# Designing a minibinder for a GntR family transcriptional regulator

Target, a GntR family transcriptional regulator from Chloroflexota: MRGRSMEAEFDPNQPIYLQIMQRLCSQILRGDYAPGDKLPSLVDAGLQFNVNHNTIARVYMELARQRIVEAKRGEGTFVTEDRSVLEALHHSMRDSLMENIFTEMDRLGYSTEEMNASFQEYIRRKSQTANLPKENHS

Starting binder, 91 residues: MKKKKKKLTKDEALDYIEDLYIKFRKEYKELKGKYEDELDIDIAFYKKFAKNRKGLLKYKFYSEDDVGELALEFLIRYMQKEDEKKKKKKR

In silico complex, binder last:
């Protein structure tokens, strides 16, 4: 697409609203929006994700169908306070990621034991990088 | 400054949106006959309502953004009510 600038933000092979929904769910699960917190307006979320507010409306409606968000009359849209819904969401997203990893490693011929050892080593390296001291406080 | 005749309360605006949605939903089902996802009705209503204010105007809203927020809020609350009804019927 030489005649148009491409943003590398979204995968063009998947519906944009699904990708935004996944990002919002990640934000909710890591605590950027706590249970009971108010979500951004359609305009503000549209600006944050650089998409049309119609796309955000679809995202919020889909999240509401899954009971991840709810509306209060006259007040807007909020993250659910139902912990069982959020726990189920957390497990579902984690399991989906793990299934993708398992499927791809299985195709490469890794045994389950080899997968486990590989993942533990990868996590060890990532934890060392993430936990590197930034400066000495003495 | 653009003249607006009357601003409804949020409750009054939501009641008005409900009346429009019920008519839209009935018409949509009669005209389409087939649909794969109930959410498609709500998305279609949101787009029509937020985009075409002529059929919805009685000088009740200040901006298109306000109308869109109220339409979304109504649709989400409608889903919540319908889910509660289904839960009660299954008990």
């Amino acid at each position: 697409m030489r005649g148009r600038s491409m943003e590398a933000e979204f995968d063009p092979n998947q519906p944009i609203y699904l990708q935004i929904m996944q990002r919002l769910c990640s934000q909710i699960l890591r605590g950027d929006y706590a249970p009971g917190d108010k979500l951004p307006s359609l305009v503000d979320a549209g600006l944050q994700f650089n998409v049309n507010h119609n796309t955000i409306a679809r995202v919020y409606m889909e999240l509401a169908r899954q009971r991840i968000v709810e509306a209060k009359r006259g007040e807007g849209t909020f993250v659910t306070e139902d912990r069982s819904v959020l726990e189920a969401l957390h497990h579902s997203m984690r399991d989906s990621l793990m299934e993708n990893i398992f499927t791809e490693m299985d195709r490469l011929g890794y045994s389950t034991e080899e997968m486990n050892a590989s993942f533990q080593e990868y996590i060890r390296r990532k934890s060392q990088t993430a936990n590197l001291p930034k400066e000495n406080h003495s | 400054m653009k003249k607006k005749k009357k601003k409804l309360t949020k409750d009054e605006a939501l009641d008005y949106i409900e009346d429009l949605y019920i008519k839209f939903r009935k018409e949509y089902k009669e005209l389409k006959g087939k649909y794969e996802d109930e959410l498609d009705i709500d998305i279609a209503f949101y787009k029509k309502f937020a985009k075409n204010r002529k059929g919805l105007l009685k000088y009740k809203f200040y901006s298109e953004d306000d109308v869109g927020e109220l339409a979304l809020e109504f649709l989400i609350r409608y889903m919540q009510k319908e889910d509660e009804k289904k839960k009660k019927k299954k008990r």

The target site has a largely hydrophobic center (L42, A57, Y60, M61, A64), several arginines around it (R58, R65, R67, R73), and accessible backbone at L42, A71 and G74. The binder covers it mainly with helices 2 and 3, while helix 1 reaches target R73 and G74.

All structures and binding outcomes here are computed predictions, not measurements. Each design is built from the best one so far, called the parent, and compared with it.

## 1. R77Q+M79V

In binder helix 3, R77 lies against target A71 and R73, and M79 against M61, A64 and R65. The predicted consequence of this pair is much weaker binding. Q77 keeps only target R73, and V79 only R65. Valine may be too short to cover the hydrophobic center, though either substitution could be responsible.

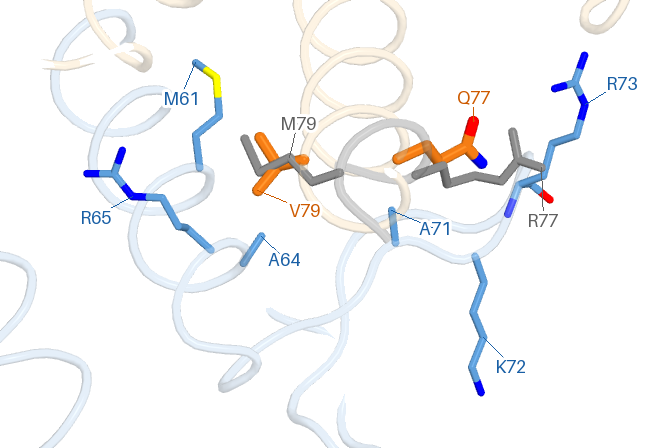
M79V and R77Q near target M61, A64, R65, A71 and R73, with old side chains gray, new ones orange and target residues blue. Each close-up shows one of several predicted models, with close polar atoms joined by dashes; the text follows the consensus of the predictions, so the two can differ.

## 2. I43M+Y46T

In helix 2, I43 touches target R58, while Y46 contacts target L42, N54, A57 and M61 and hydrogen-bonds to H53. The variant is expected to bind more weakly than the parent. M43 adds target A57, but T46 makes no lasting contact, so losing the ring probably outweighs that gain.

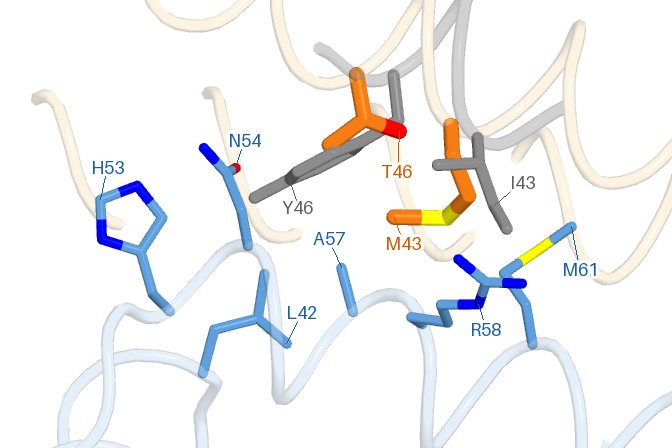
Y46T and I43M with target L42, H53, N54, A57, R58 and M61.

## 3. Y46Q+L72M

Binder Y46 now changes along with L72, which rests on target L42, A57 and Y60 from helix 3. The predicted call is sharply reduced binding. M72 keeps all three partners, whereas Q46 only grazes the target, again suggesting a need for the ring.

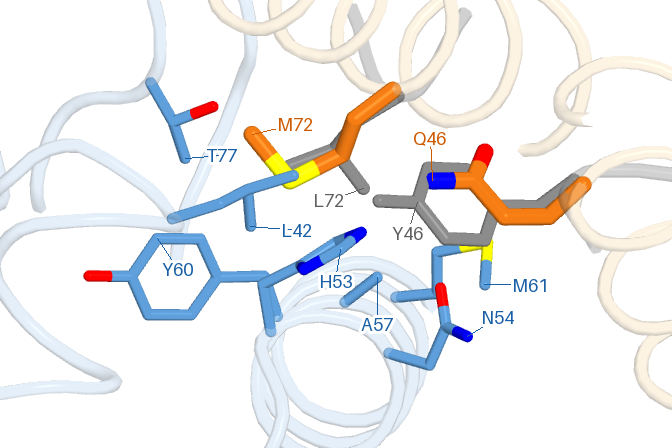
L72M and Y46Q with target L42, N54, A57 and Y60.

## 4. K10Q+L72Y

K10 in helix 1 hydrogen-bonds to the backbone of target G74, and binder L72 faces the hydrophobic center. Modeling suggests that this pair greatly hinders recognition. Q10 loses the bond, while Y72 trades target A57 for M61 and a hydrogen bond to T77. The cost could come from the lost bond or the bulkier, more polar tyrosine.

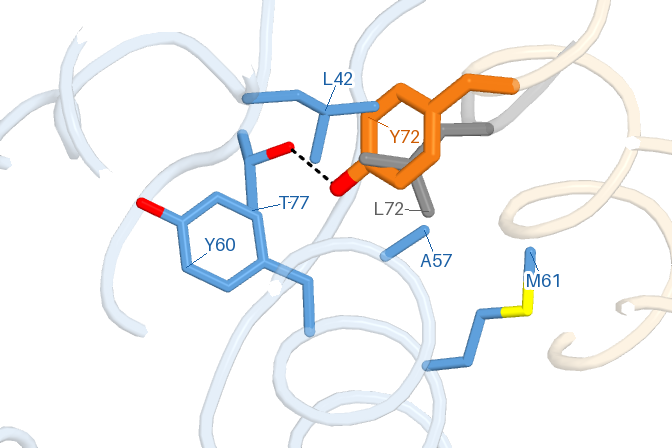
L72Y among target L42, A57, Y60, M61 and T77.

## 5. D15A+Q80M

D15 in helix 1 forms a salt bridge with target R73. Q80 in helix 3 touches target E70 and bonds to the A71 backbone. Against the parent, predicted binding is about equal. The bridge and the hydrogen bond both disappear, so neither seems essential.

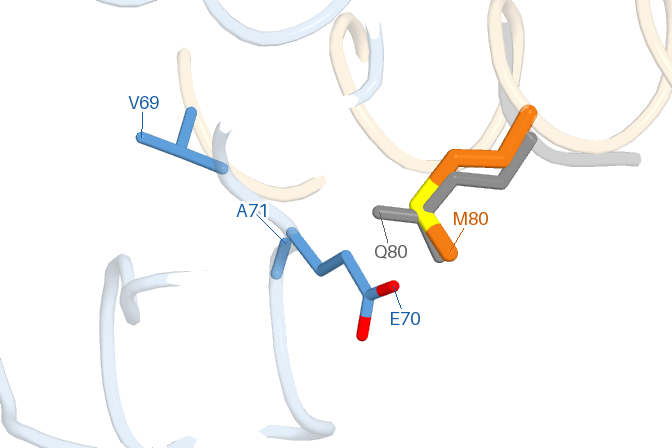
Q80M beside target V69, E70 and A71.

## 6. E69L+D83E

In helix 3, E69 sits against target S41 and L42 and bonds to the L42 backbone, while D83 pairs with target R67. The computed result is far worse binding. No reliable bound arrangement emerges, so new contacts cannot be read. Leucine's inability to make that hydrogen bond is one possible cause.

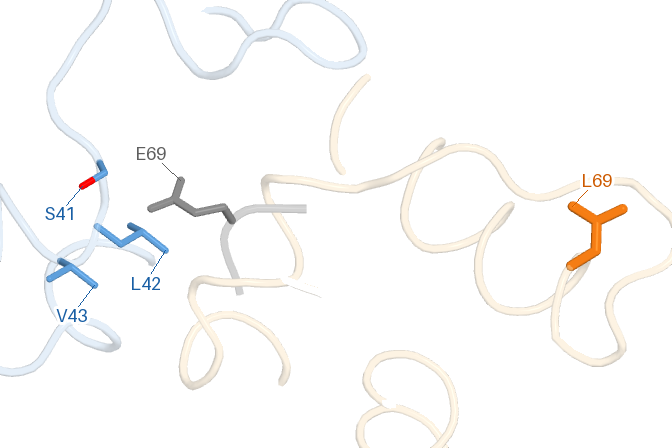
E69L laid onto the parent's pose, near target S41, L42 and V43.

## 7. D37F+E73R

Binder loop residue D37 forms a salt bridge with target R65. Binder E73, in helix 3, touches target R73 and G74 and bonds to the G74 backbone. This variant is expected to bind much more weakly. The bridge and the bond are lost, and the new arginine touches target G76 and approaches K38, which may repel it.

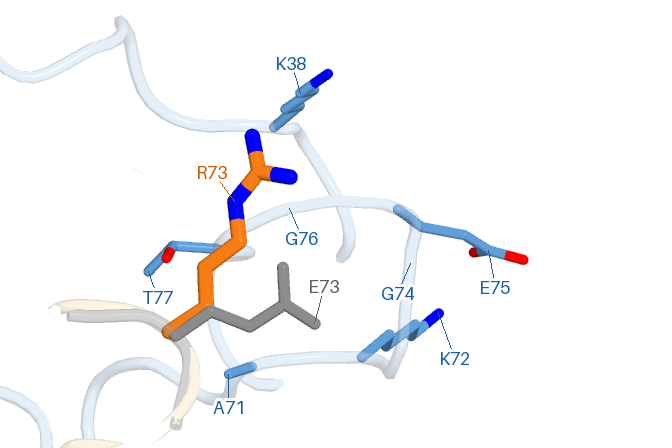
Binder E73R with target K38, G74 and G76.

## 8. D40G+E69K

D40 in helix 2 only brushes target R58, while binder E69 holds the backbone of target L42. The prediction is a steep drop in binding, and the binder cannot be placed with confidence. Reversing the charge at 69 plausibly removes an anchor, and glycine may also loosen helix 2.

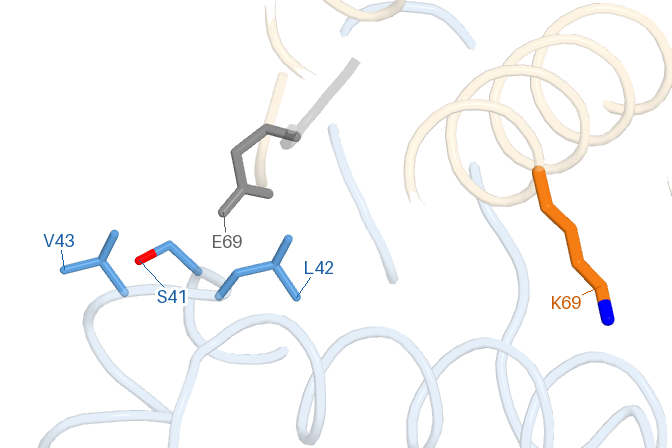
E69K laid onto the parent's pose, near target S41, L42 and V43.

## 9. D40L+E84M

Binder D40 sits at the fringe of the site, and E84 in helix 3 has no persistent target contact. The model suggests that recognition is essentially unaffected. Neither new residue engages the target, which probably explains the tolerance.

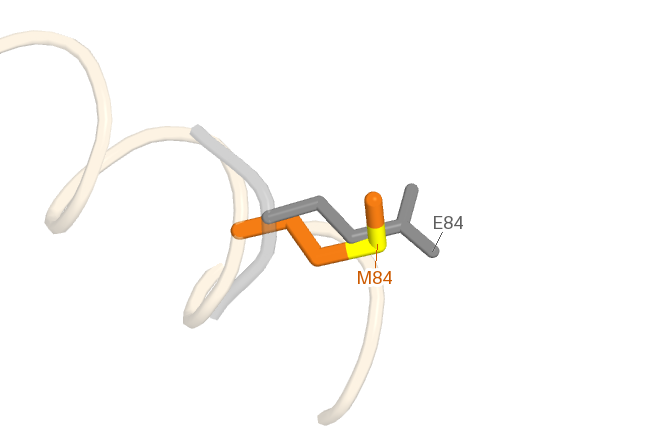
E84M, with no target residue close enough to draw.

## 10. E73L+Q80M

Binder E73 and Q80 bond to the target backbone at G74 and A71, respectively. Relative to the parent, predicted binding is far weaker. Both bonds go, although L73 touches target G74 and G76. Since Q80M is tolerated in design 5, losing the glutamate is the likelier cause.

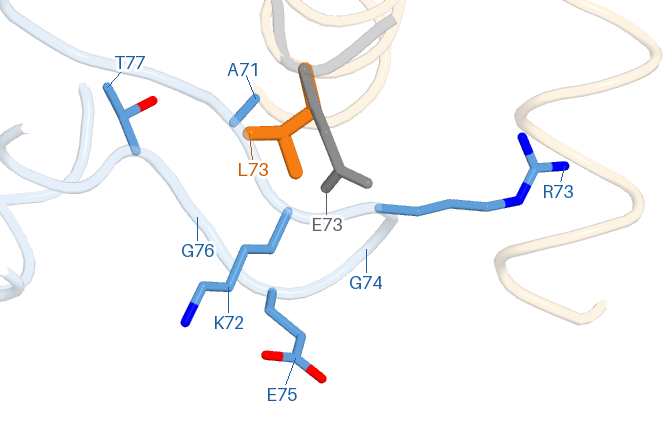
Binder E73L with target R73, G74 and G76.

## 11. D37L+E69M

Binder D37 pairs with target R65, and binder E69 bonds to target L42. With both replaced, computed binding worsens greatly. L37 loses the salt bridge, and M69 still lies against target S41 and L42 but makes no hydrogen bond. Together with designs 6 and 8, this suggests that packing alone is insufficient at 69, though that position never changes by itself.

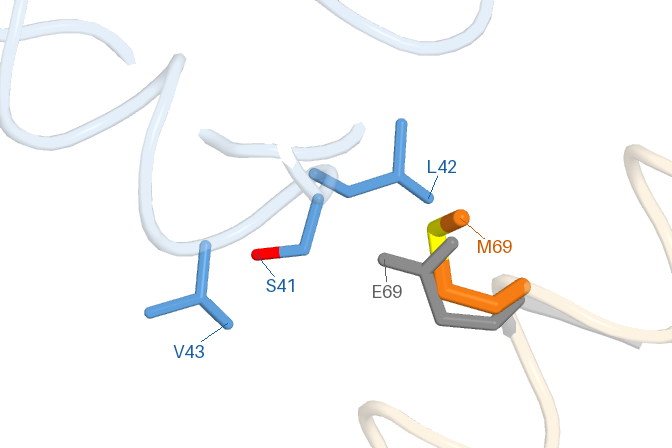
E69M beside target S41, L42 and V43.

## 12. Y46F+G68L

Binder Y46 spans the hydrophobic center and bonds to target H53, while G68 in helix 3 scarcely reaches target L42. The variant is predicted to bind more strongly and becomes the parent. F46 contacts target L42, H53, N54 and A57, and L68 also meets H53. The hydroxyl appears dispensable and leucine may fill a gap, but their contributions are not separated.

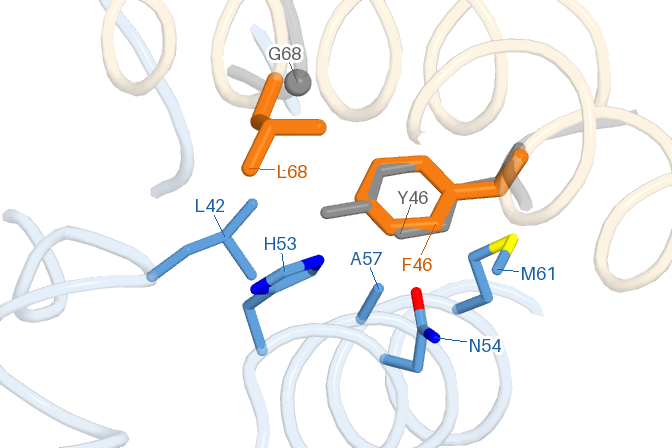
Y46F and G68L with target L42, H53, N54, A57 and M61.

## 13. Q80A+K87R

Binder Q80 contacts target E70 and A71, and K87, late in helix 3, lies near the like-charged target R67. The predicted call is little change in binding, so the parent stays. A80 loses its contacts, and R87 leans on target R67 with the charges still close. Both positions look peripheral.

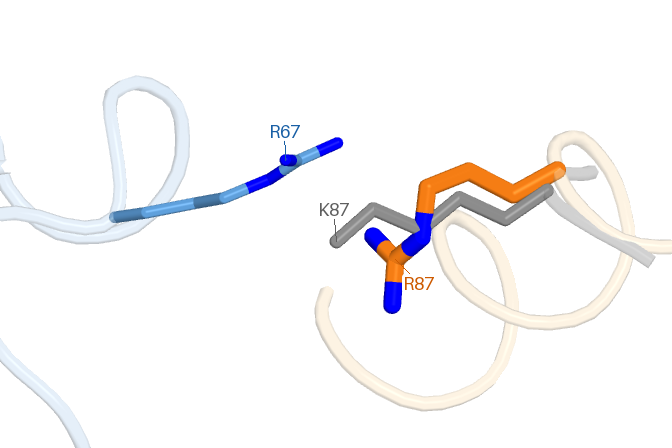
K87R beside target R67.

## 14. L72F+I76V

In helix 3, L72 covers target L42, A57 and Y60, and I76 covers Y60, A64 and A71. Our model suggests that the pair hinders recognition. F72 adds target M61, but V76 loses Y60. The original shapes may simply fit this surface better.

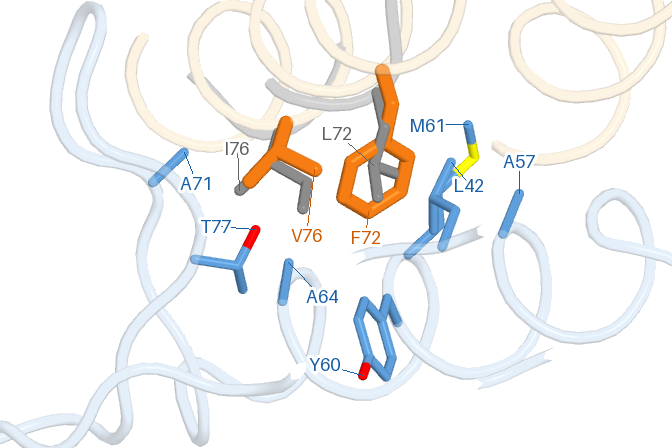
L72F and I76V with target L42, A57, Y60, M61, A64 and A71.

## 15. L14A+L39H

L14 in helix 1 rests on target R73, and L39 in helix 2 on target M61, E62 and R65. Compared with the parent, modeled binding is weaker. A14 hardly reaches R73, and H39 hydrogen-bonds to R65 but leaves M61 and E62. New polar contacts apparently do not make up for the lost packing.

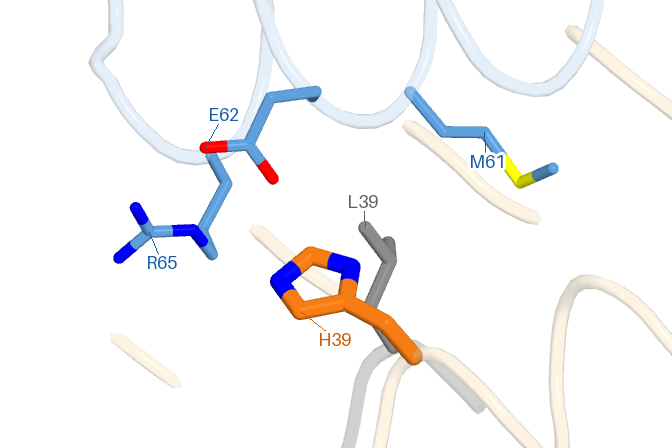
L39H with target M61, E62 and R65.

## 16. L57A+Y78F

Neither binder L57 in helix 2 nor Y78 in helix 3 consistently touches the target. The predicted effect is improved binding, and this design becomes the parent. The new residues also stay out of contact, but binder L68 now meets target L42, and binder E69 gains a bond to the backbone of target V43. A shift in helix packing is possible, but direct contacts do not explain the result.

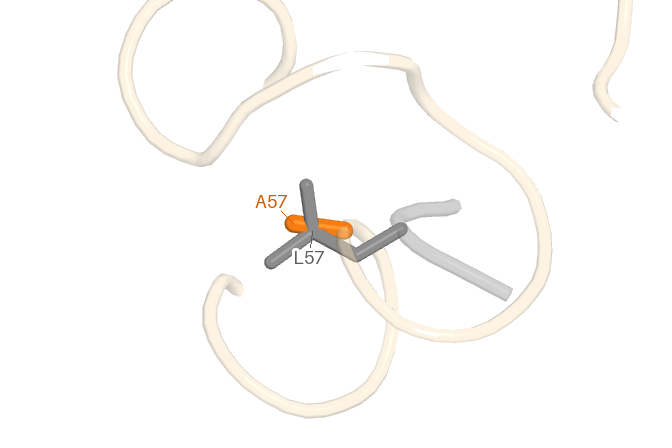
Binder L57A, with no target residue close enough to draw.

## 17. D11Q+R53H

D11 in helix 1 holds target R73 through a salt bridge and a bond from its own backbone. Binder R53, in helix 2, skims target H53. The variant is expected to bind far more weakly than the parent. Q11 hydrogen-bonds to R73 without the charge pairing, the new histidine makes no lasting contact, and binder L68 loses target L42. The missing salt bridge is a plausible cause, though R53H may contribute.

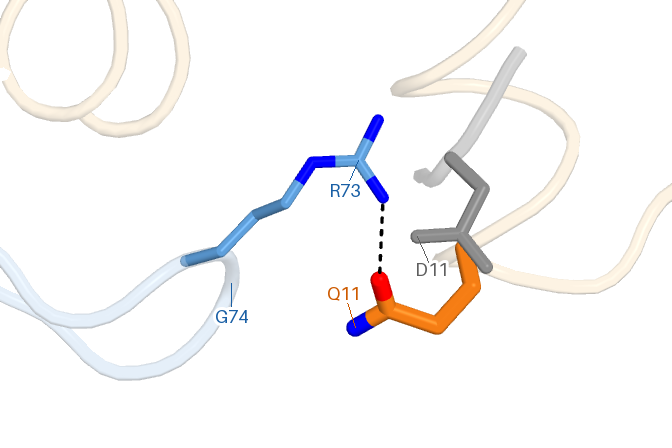
D11Q beside target R73 and G74.

## The final design and what the target wants

Design 16 is the best overall, carrying Y46F+L57A+G68L+Y78F, and is predicted to bind better than the starting binder.

Final sequence: MKKKKKKLTKDEALDYIEDLYIKFRKEYKELKGKYEDELDIDIAFFKKFAKNRKGLAKYKFYSEDDVLELALEFLIRFMQKEDEKKKKKKR

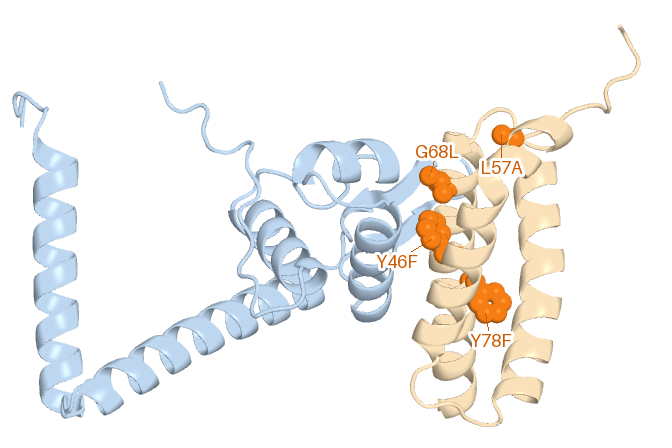
The final complex, with the target pale blue, the binder pale orange and side chains that differ from the start as orange spheres.

The predictions favor a hydrophobic center on the binder: an aromatic ring at 46, best as phenylalanine alongside L68, supported by L39, L72, I76 and M79. Around it they favor acidic side chains, with E69 bonding to the target backbone at L42 and V43, E73 to the backbone of target G74, and D11 pairing with target R73. Away from the interface, binder A57 and F78 are favored together. Because substitutions come in pairs, these single-position preferences are inferences.

Binder positions 15, 40, 80, 84 and 87 each tolerate a change. The predictions argue against hydrophobic or basic residues at 69 and 73 and small or flexible polar residues at 46. They also suggest caution with larger rings at 72, shorter side chains at 14, 76 and 79, and the removal of K10 or D37.